# Mutating a minibinder against peptidase C26

Target, peptidase C26 from Lentilactobacillus hilgardii (possibly a single domain): MVKETERVHKPILGICRGQQVINVAFGGSLYQDIQSQLGNSTKHEQYPTSWEIPTHYINTVAHSWLNDLLGDRFAVNSFHHQAVHKLATGLTVIATSDDGIIEGIQSNDGQVIGVQFHPEMMIHSYPTFRKIFAYFAKLVETVE

Starting minibinder, 78 residues: QSIDERLRELLGSKSIEGVSDEVKEKAHRLLSLIRPYLKDRDFDLDFGANDSDISGIAPVDKKNGKLIFVAFFDPLSQ

Predicted structure:
């Protein structure tokens, strides 16, 4: 339940289902099944391809935390059939796939961040994804 | 009630009883990715969401009993 005057007191990170839960908690909605509702050109449920392997590109918003960390465009994994539909008031899109799926979000004060992919599962082959966790830790230390 | 408090409540009980070993391992893995960048602290790890829909961690500082952050992830490793 999101209210216009509510403030986040502690940093929050949402990964995959976690991004979706954040959006719903702020008052947004989800696509229940993106394949049937959108007719997507990208397969966002990449099983049986290993989740260590990025399978599609996302585009990040300039000057967002994700853009600053990892650049304008890079490949990510995908293991979801639901996705953010109506973005909640108080959240901003910071990345999308070529087929329009919201792949990254942040709150207006920057303390709540989410991604739709699984960076934690790619760090062995693509250690640059560790930067997302370092960034979140910086949010935690800054608020304290 | 703040949004972070409501999201922490979605994690459920402070008890880890009923949380599968797979969820515990995933939670510890996530913490291991964040912990090295935090200042050295003594904290309790609070697990939440004792069903298949949401899992997460909500570390609590032992010194003052206050929440440090909340992180949500899928309930099972994929």
């Amino acid at each position: 339940m999101v209210k216009e005057t509510e403030r986040v007191h502690k940093p929050i990170l949402g990964i995959c289902r976690g991004q979706q839960v954040i959006n719903v908690a702020f008052g947004g909605s989800l696509y229940q099944d993106i394949q049937s509702q959108l007719g997507n050109s990208t397969k966002h449920e990449q099983y049986p391809t290993s989740w260590e392997i990025p399978t599609h590109y996302i585009n990040t918003v300039a000057h967002s935390w994700l853009n600053d960390l990892l650049g304008d465009r890079f490949a990510v994994n995908s293991f979801h059939h639901q996705a953010v539909h109506k973005l909640a008031t108080g959240l901003t899109v910071i990345a999308t796939s070529d087929d329009g799926i919201i792949e990254g979000i942040q709150s207006n004060d920057g303390q709540v961040i989410g991604v739709q992919f699984h960076p934690e599962m790619m760090i062995h082959s693509y250690p640059t994804f560790r930067k997302i966790f370092a960034y979140f830790a910086k949010l935690v230390e800054t608020v304290e | 009630q703040s949004i972070d408090e409501r999201l922490r409540e979605l994690l459920g009980s402070k008890s880890i009883e009923g949380v599968s070993d797979e969820v515990k391992e995933k939670a510890h893995r996530l913490l291991s990715l964040i912990r090295p960048y935090l200042k050295d602290r003594d904290f309790d790890l609070d697990f939440g969401a004792n069903d298949s829909d949401i899992s997460g961690i909500a570390p609590v500082d032992k010194k003052n009993g206050k929440l440090i952050f909340v992180a949500f992830f899928d309930p099972l490793s994929q």

The site combines a target strand, Ile12 to Ile15, with helical surfaces around Val21, Glu120 and Phe133 to Glu141. The binder's third strand pairs with the target strand, its first helix lies against target Ala25 and Phe26, and its second helix covers target Phe133 and Ala137.

All structures and changes in binding here are predictions, not measurements. Each trial mutates the baseline, the best binder so far.

## Trial 1: Tyr37Asn/Ala71Tyr

Tyr37Asn/Ala71Tyr is predicted to weaken binding. Asn37 still meets target Ala134 and Ala137, but offers these methyl groups a polar amide instead of a broad ring. Tyr71 presses on target Leu13, which alanine only grazed. The binder moves, and its Leu7 leaves target Ile12 and Ala25.

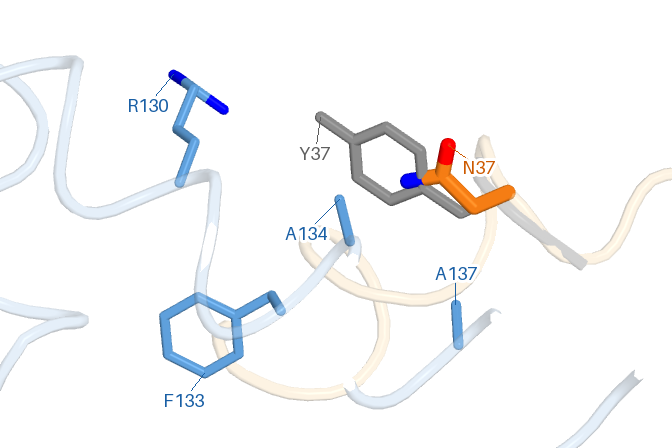
Tyr37Asn beside target Phe133, Ala134 and Ala137, with the old side chain gray, the new one orange and target residues blue. The close-ups each come from a single predicted structure, whose polar contacts are dashed; a bond that most other predictions lack is treated as absent in the text.

## Trial 2: Gln1Asp/Phe72Gln

By the model, this variant is less likely to bind. Phe72 rested on target Ile12 and paired its backbone with target Leu13 and Ile15. Gln72 gives these up for target Arg17 as the binder repositions, suggesting that the hydrophobic ring helps seat the strand. Asp1 only brushes target Arg7.

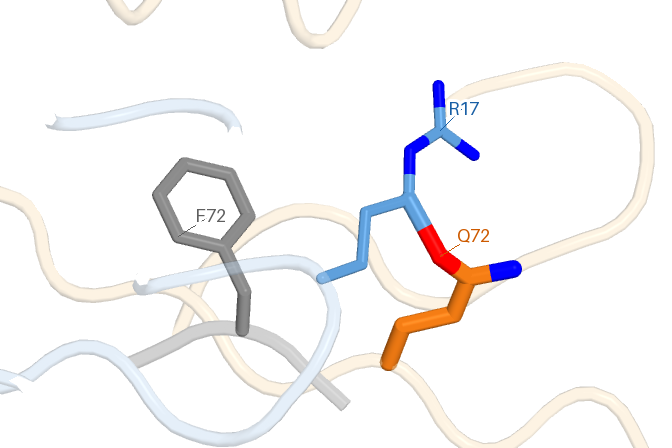
Phe72Gln near target Arg17, with the old binder overlaid on the new pose.

## Trial 3: Leu30Ile/Val70Ile

Leu30Ile/Val70Ile is predicted to strengthen binding and becomes the baseline. Residue 30 trades target Phe133 for Ile15 and Glu120. Ile70 keeps valine's backbone hydrogen bonds to target Pro11 and Leu13 and its contact with Ile12, adding nonpolar bulk in a β-branched shape that suits strands. Binder Lys26 and Arg29 also reach target Glu120, the lysine through a salt bridge. Either mutation could be responsible.

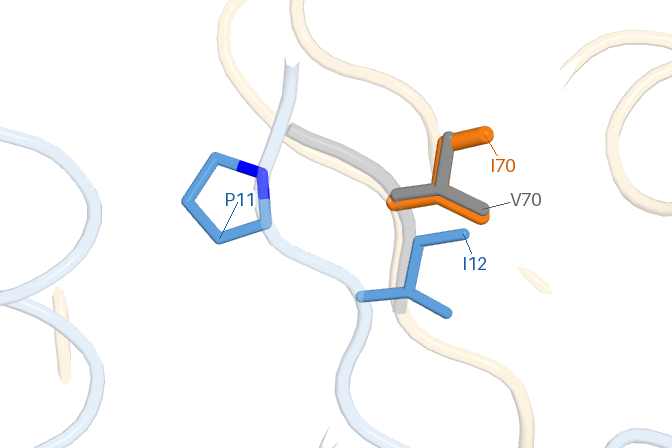
Val70Ile beside target Pro11 and Ile12.

## Trial 4: Ile70Arg/Phe73Glu

Predicted binding weakens with this pair. Arg70 loses isoleucine's strand pairing and its contact with target Ile12, plausibly because a long, charged chain suits that nonpolar neighbor poorly. Glu73, like the phenylalanine, is peripheral. The binder rearranges so that its Ser55 and Ile57 pair with the target strand.

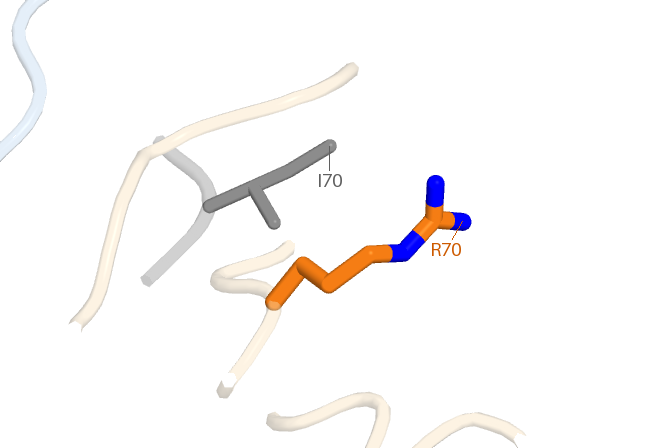
Ile70Arg, with the old binder overlaid on the new pose and no target residue close enough to draw.

## Trial 5: Asp4Pro/Leu67Phe

The model makes this variant much less likely to bind. Leu67 lay against target Lys10 and hydrogen-bonded to it through its backbone, whereas Phe67 only skims it. Pro4 loses aspartate's light contacts and, lacking an amide hydrogen, may disturb the first helix. The binder shifts and the Lys26 salt bridge to target Glu120 breaks.

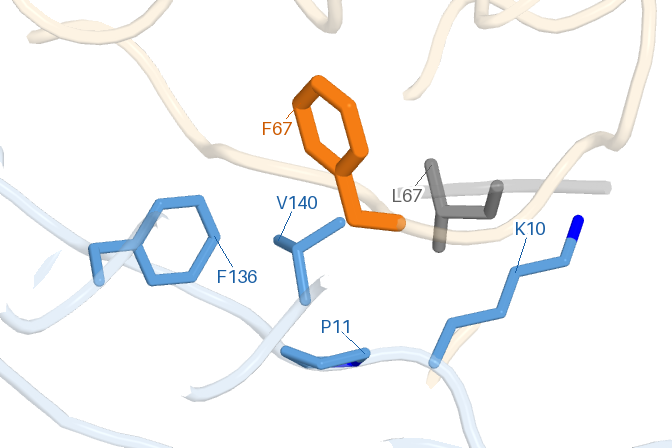
Leu67Phe near target Lys10, Pro11, Phe136 and Val140, with the old binder overlaid on the new pose.

## Trial 6: Lys26Arg/Ala71Phe

Lys26Arg/Ala71Phe is predicted to weaken binding. Arginine keeps the charge but loses the salt bridge to target Glu120, merely grazing target Trp51. Phe71 gains contact with target Leu13, as tyrosine did, again without a net benefit.

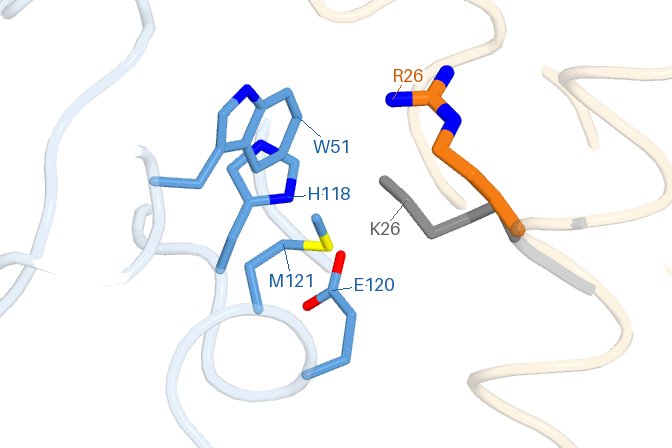
Lys26Arg near target Trp51, His118, Glu120 and Met121.

## Trial 7: Ile68Val/Leu76Pro

This variant is more likely to bind, by the model, and is carried forward. The local contacts do not explain why: Val68 remains marginal, and Pro76 gives up leucine's contacts with target Trp51 and His118. The gain may be indirect, since binder Ile3 and Asp4 settle against target His9 and Lys10, and the binder's Asp53 backbone hydrogen-bonds to target Arg17.

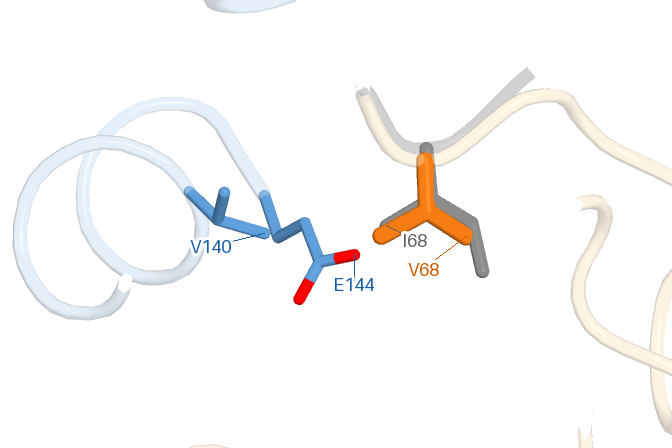
Ile68Val near target Val140 and Glu144.

## Trial 8: Ile3Trp/Asp4Arg

Ile3Trp/Asp4Arg is predicted to weaken binding sharply. Trp3 keeps target Phe26 but exchanges His9 for Val112. Arg4 gains a salt bridge to target Asp109 and a hydrogen bond to the Val8 backbone, while abandoning aspartate's contacts with His9, Lys10 and Ile12. The larger side chains apparently fit this loop less well despite their new partners.

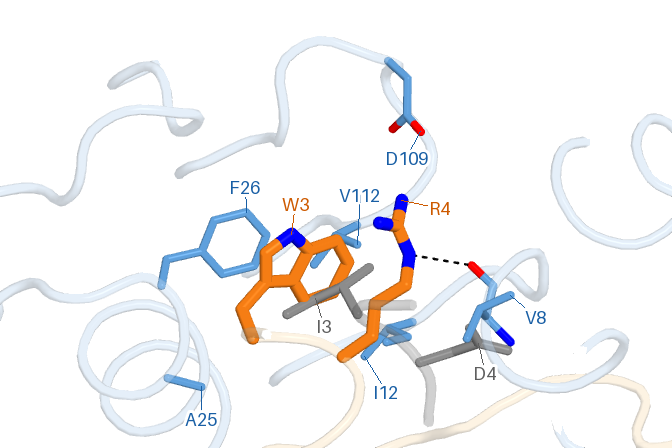
Ile3Trp/Asp4Arg near target Val8, Phe26, Asp109 and Val112, with the old binder overlaid on the new pose.

## Trial 9: Asp53Leu/Phe69Ile

Binding is predicted to weaken greatly. Leu53 loses the backbone hydrogen bond to target Arg17. Phe69 spanned target Phe136 and Val140, but Ile69 reaches only Phe136, probably covering too little of this hydrophobic patch. The binder moves, and its Asp4 releases target His9 and Lys10.

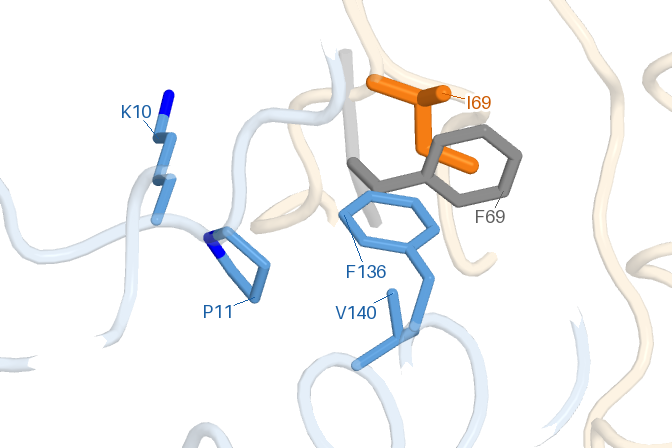
Phe69Ile near target Lys10, Pro11, Phe136 and Val140.

## Trial 10: Leu38Phe/Phe73Ser

These mutations leave the binder far less likely to bind, by the model. Phe38 keeps leucine's partners, target Ala137, Val140 and Glu141, while Ser73 loses only faint contacts. Neither change obviously explains the result, though the binder reorients and its Ile3 leaves target His9 and Phe26.

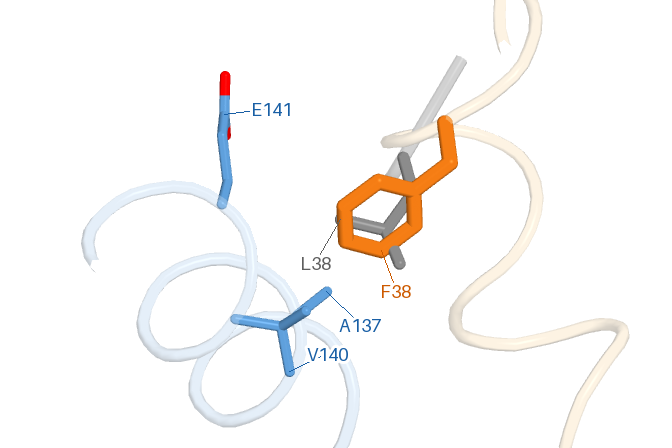
Leu38Phe beside target Ala137, Val140 and Glu141.

## Trial 11: Arg29Phe/Ile70Thr

The prediction is much weaker binding. Phe29 stays against target Glu120 and trades Met121 for Ile123, but offers the glutamate no opposite charge. Thr70 loses both the strand pairing and the contact with target Ile12. Since threonine is also β-branched, position 70 seems to need hydrophobicity as well as shape.

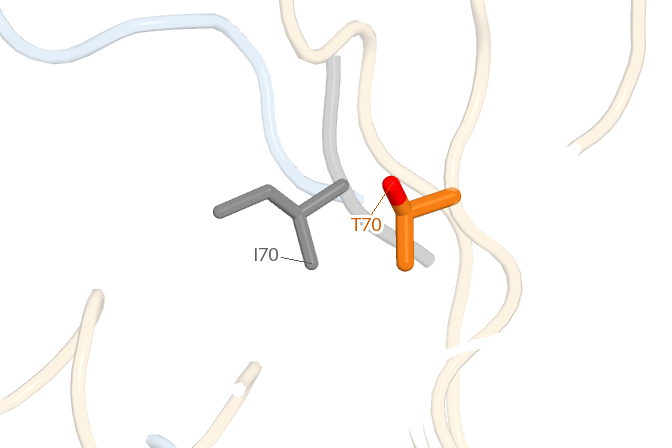
Ile70Thr, with the old binder overlaid on the new pose and no target residue close enough to draw.

## Trial 12: Lys26Ala/Pro75Gly

Lys26Ala/Pro75Gly is predicted to weaken binding. Alanine cannot form lysine's salt bridge to target Glu120. Glycine removes the proline ring that rested on target Arg17 and may loosen the binder's tail. Either loss could account for the result.

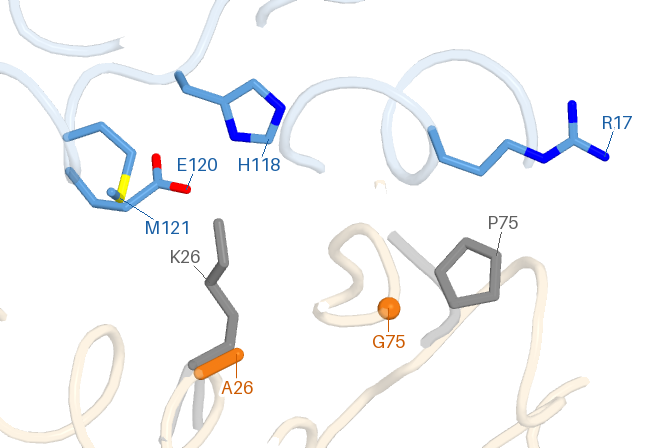
Lys26Ala/Pro75Gly near target Arg17, His118, Glu120 and Met121.

## Trial 13: Lys26His/Phe73Lys

By the model, this pair is far less likely to bind. His26 touches target Trp51 and hydrogen-bonds to Glu120, but a mostly neutral ring may be a poor substitute for a salt bridge. Lys73 only brushes target Arg17 and His118. The binder moves, as in the other trials replacing Phe73, hinting that this ring supports its structure.

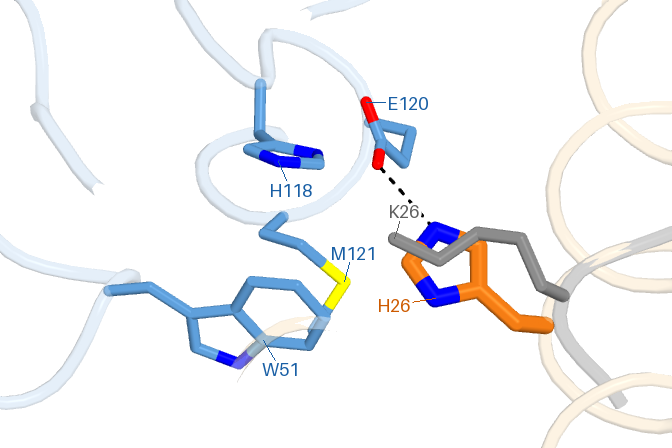
Lys26His near target Trp51, His118, Glu120 and Met121.

## Trial 14: Leu7Met/Pro59Ala

Leu7Met/Pro59Ala is predicted to strengthen binding and becomes the baseline. The mutated sites offer no clear reason: Met7 only grazes target Ala25, where leucine lay against Ile12 and Ala25, and residue 59 stays off the interface. Elsewhere, binder Ile30 gains target Phe133, and binder Arg41 hydrogen-bonds to the target's Glu141 backbone while losing its salt bridge to Glu144.

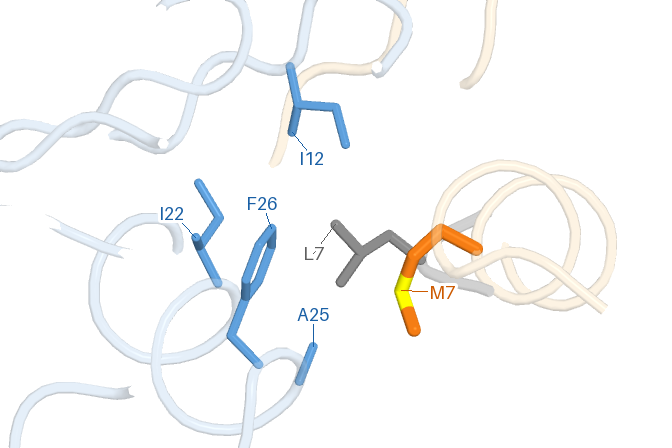
Leu7Met near target Ile12, Ile22, Ala25 and Phe26.

## Trial 15: Asp4Asn/Asp74Glu

Although conservative, these mutations are predicted to weaken binding severely. Asn4 preserves aspartate's contacts with target His9 and Lys10, though not its charge. Glu74 loses the contact with target Cys16 and the hydrogen bonds to His118 and the Arg17 backbone. Its extra methylene probably puts the carboxylate out of position.

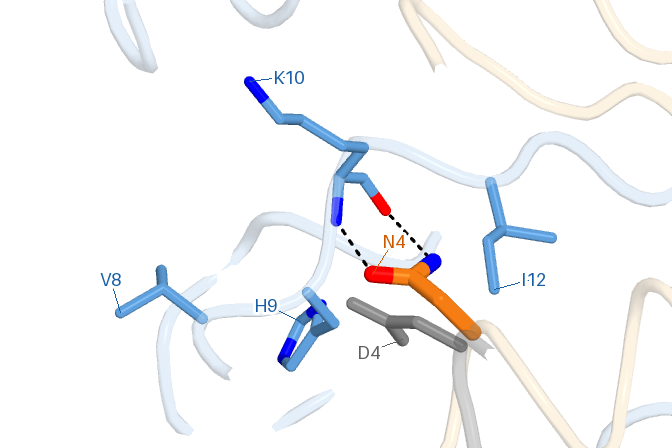
Asp4Asn beside target Val8, His9, Lys10 and Ile12.

## Trial 16: Asp4Ser/Arg41Val

This variant is less likely to bind, by the model. Ser4 also preserves the contacts with target His9 and Lys10. Val41, short and nonpolar, loses arginine's hydrogen bonds to the backbone of target Glu141 and Val143. That loss is the likelier cause, although the charge at position 4 could matter too.

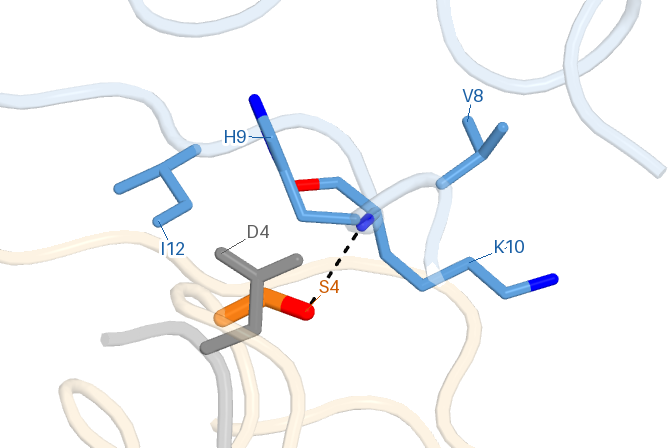
Asp4Ser beside target Val8, His9, Lys10 and Ile12.

## Trial 17: Phe69Leu/Asp74Glu

Phe69Leu/Asp74Glu is predicted to weaken binding by a wide margin. Leu69 keeps target Phe136 and Val140 but loses Pro11. Glu74 rests on target Arg17, again without aspartate's hydrogen bonds. Its presence in both this decline and trial 15 casts suspicion on it, though it is never tested alone.

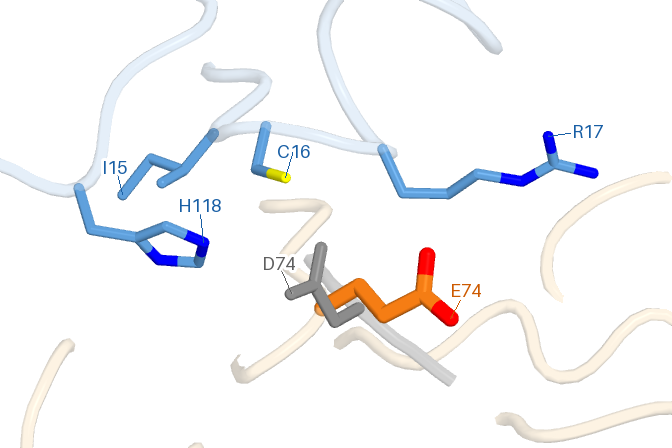
Asp74Glu near target Ile15, Cys16, Arg17 and His118.

## Trial 18: Leu38Ile/Arg41Phe

The model rates this variant much less likely to bind. Ile38 retains target Ala137 and Val140. Phe41 lies against target Glu144, but its ring cannot donate arginine's hydrogen bonds to the Glu141 and Val143 backbone. As with valine, a nonpolar side chain appears ill suited to this helix end.

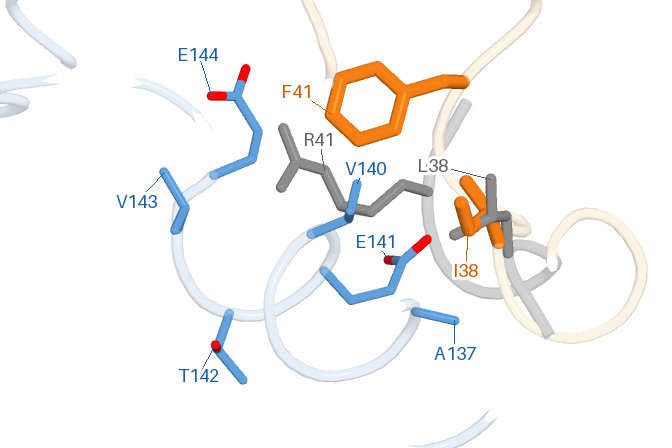
Leu38Ile/Arg41Phe beside target Ala137 and Val140 through Glu144.

## Trial 19: Ile54Arg/Phe69Val

Predicted binding weakens with Ile54Arg/Phe69Val. Arg54 gives up isoleucine's hydrophobic contact with target Val21. Val69 only skims target Leu13 and Phe136, where the ring covered Pro11, Phe136 and Val140. The binder shifts, plausibly because both nonpolar supports are reduced.

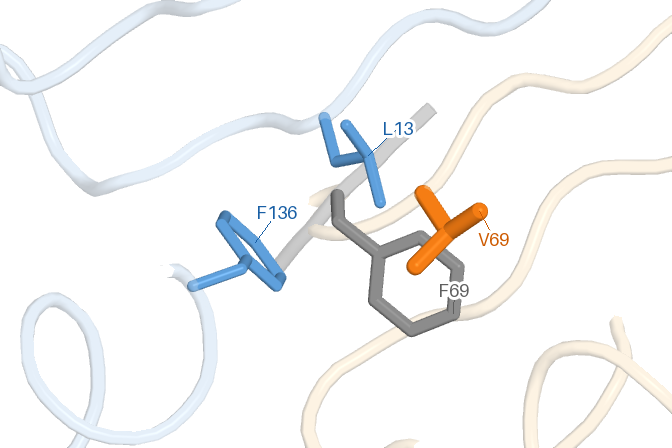
Phe69Val near target Leu13 and Phe136, with the old binder overlaid on the new pose.

## The resulting design

The best design comes from trial 14 and carries Leu7Met/Leu30Ile/Pro59Ala/Ile68Val/Val70Ile/Leu76Pro. It is predicted to bind much more strongly than the starting binder, with a confidently modelled interface.

Final sequence: QSIDERMRELLGSKSIEGVSDEVKEKAHRILSLIRPYLKDRDFDLDFGANDSDISGIAAVDKKNGKLVFIAFFDPPSQ

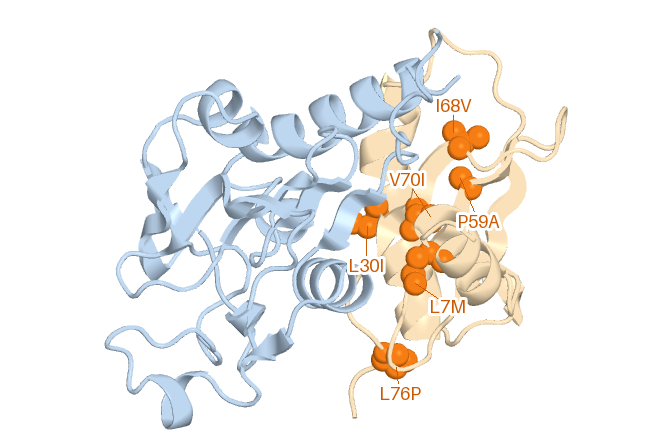
The final complex, with the target pale blue, the binder pale orange and side chains that differ from the start shown as orange spheres.

## What this target wants from a binder

Because mutations came in pairs, individual preferences are inferences. The predictions favor a hydrophobic binder strand paired with the target backbone from Pro11 to Ile15. Binder Ile70 and Phe72 meet target Ile12, and Phe69 spans target Pro11, Phe136 and Val140. Beside them, binder Ile30, Leu33, Ile34, Tyr37 and Leu38 cover the largely nonpolar surface from target Phe133 to Val140, while binder Ile54 covers target Val21.

At the edges, the predictions favor polar side chains of the right length: binder Asp74 for target His118 and the Arg17 backbone, Arg41 for the target backbone at Glu141 and Val143, and Asp4 by target His9 and Lys10. Positive charge near target Glu120 also looks useful. Binder Arg29 lies there, and every variant replacing Lys26 fares worse, although its salt bridge is absent from the final model.

The predictions argue against polar residues at binder positions 70, 72 and 73, smaller aliphatic ones at 69, nonpolar ones at 41, glutamate at 74 and added bulk at 3 and 4. New contacts, even salt bridges, appear to be a poor trade when they displace the existing fit.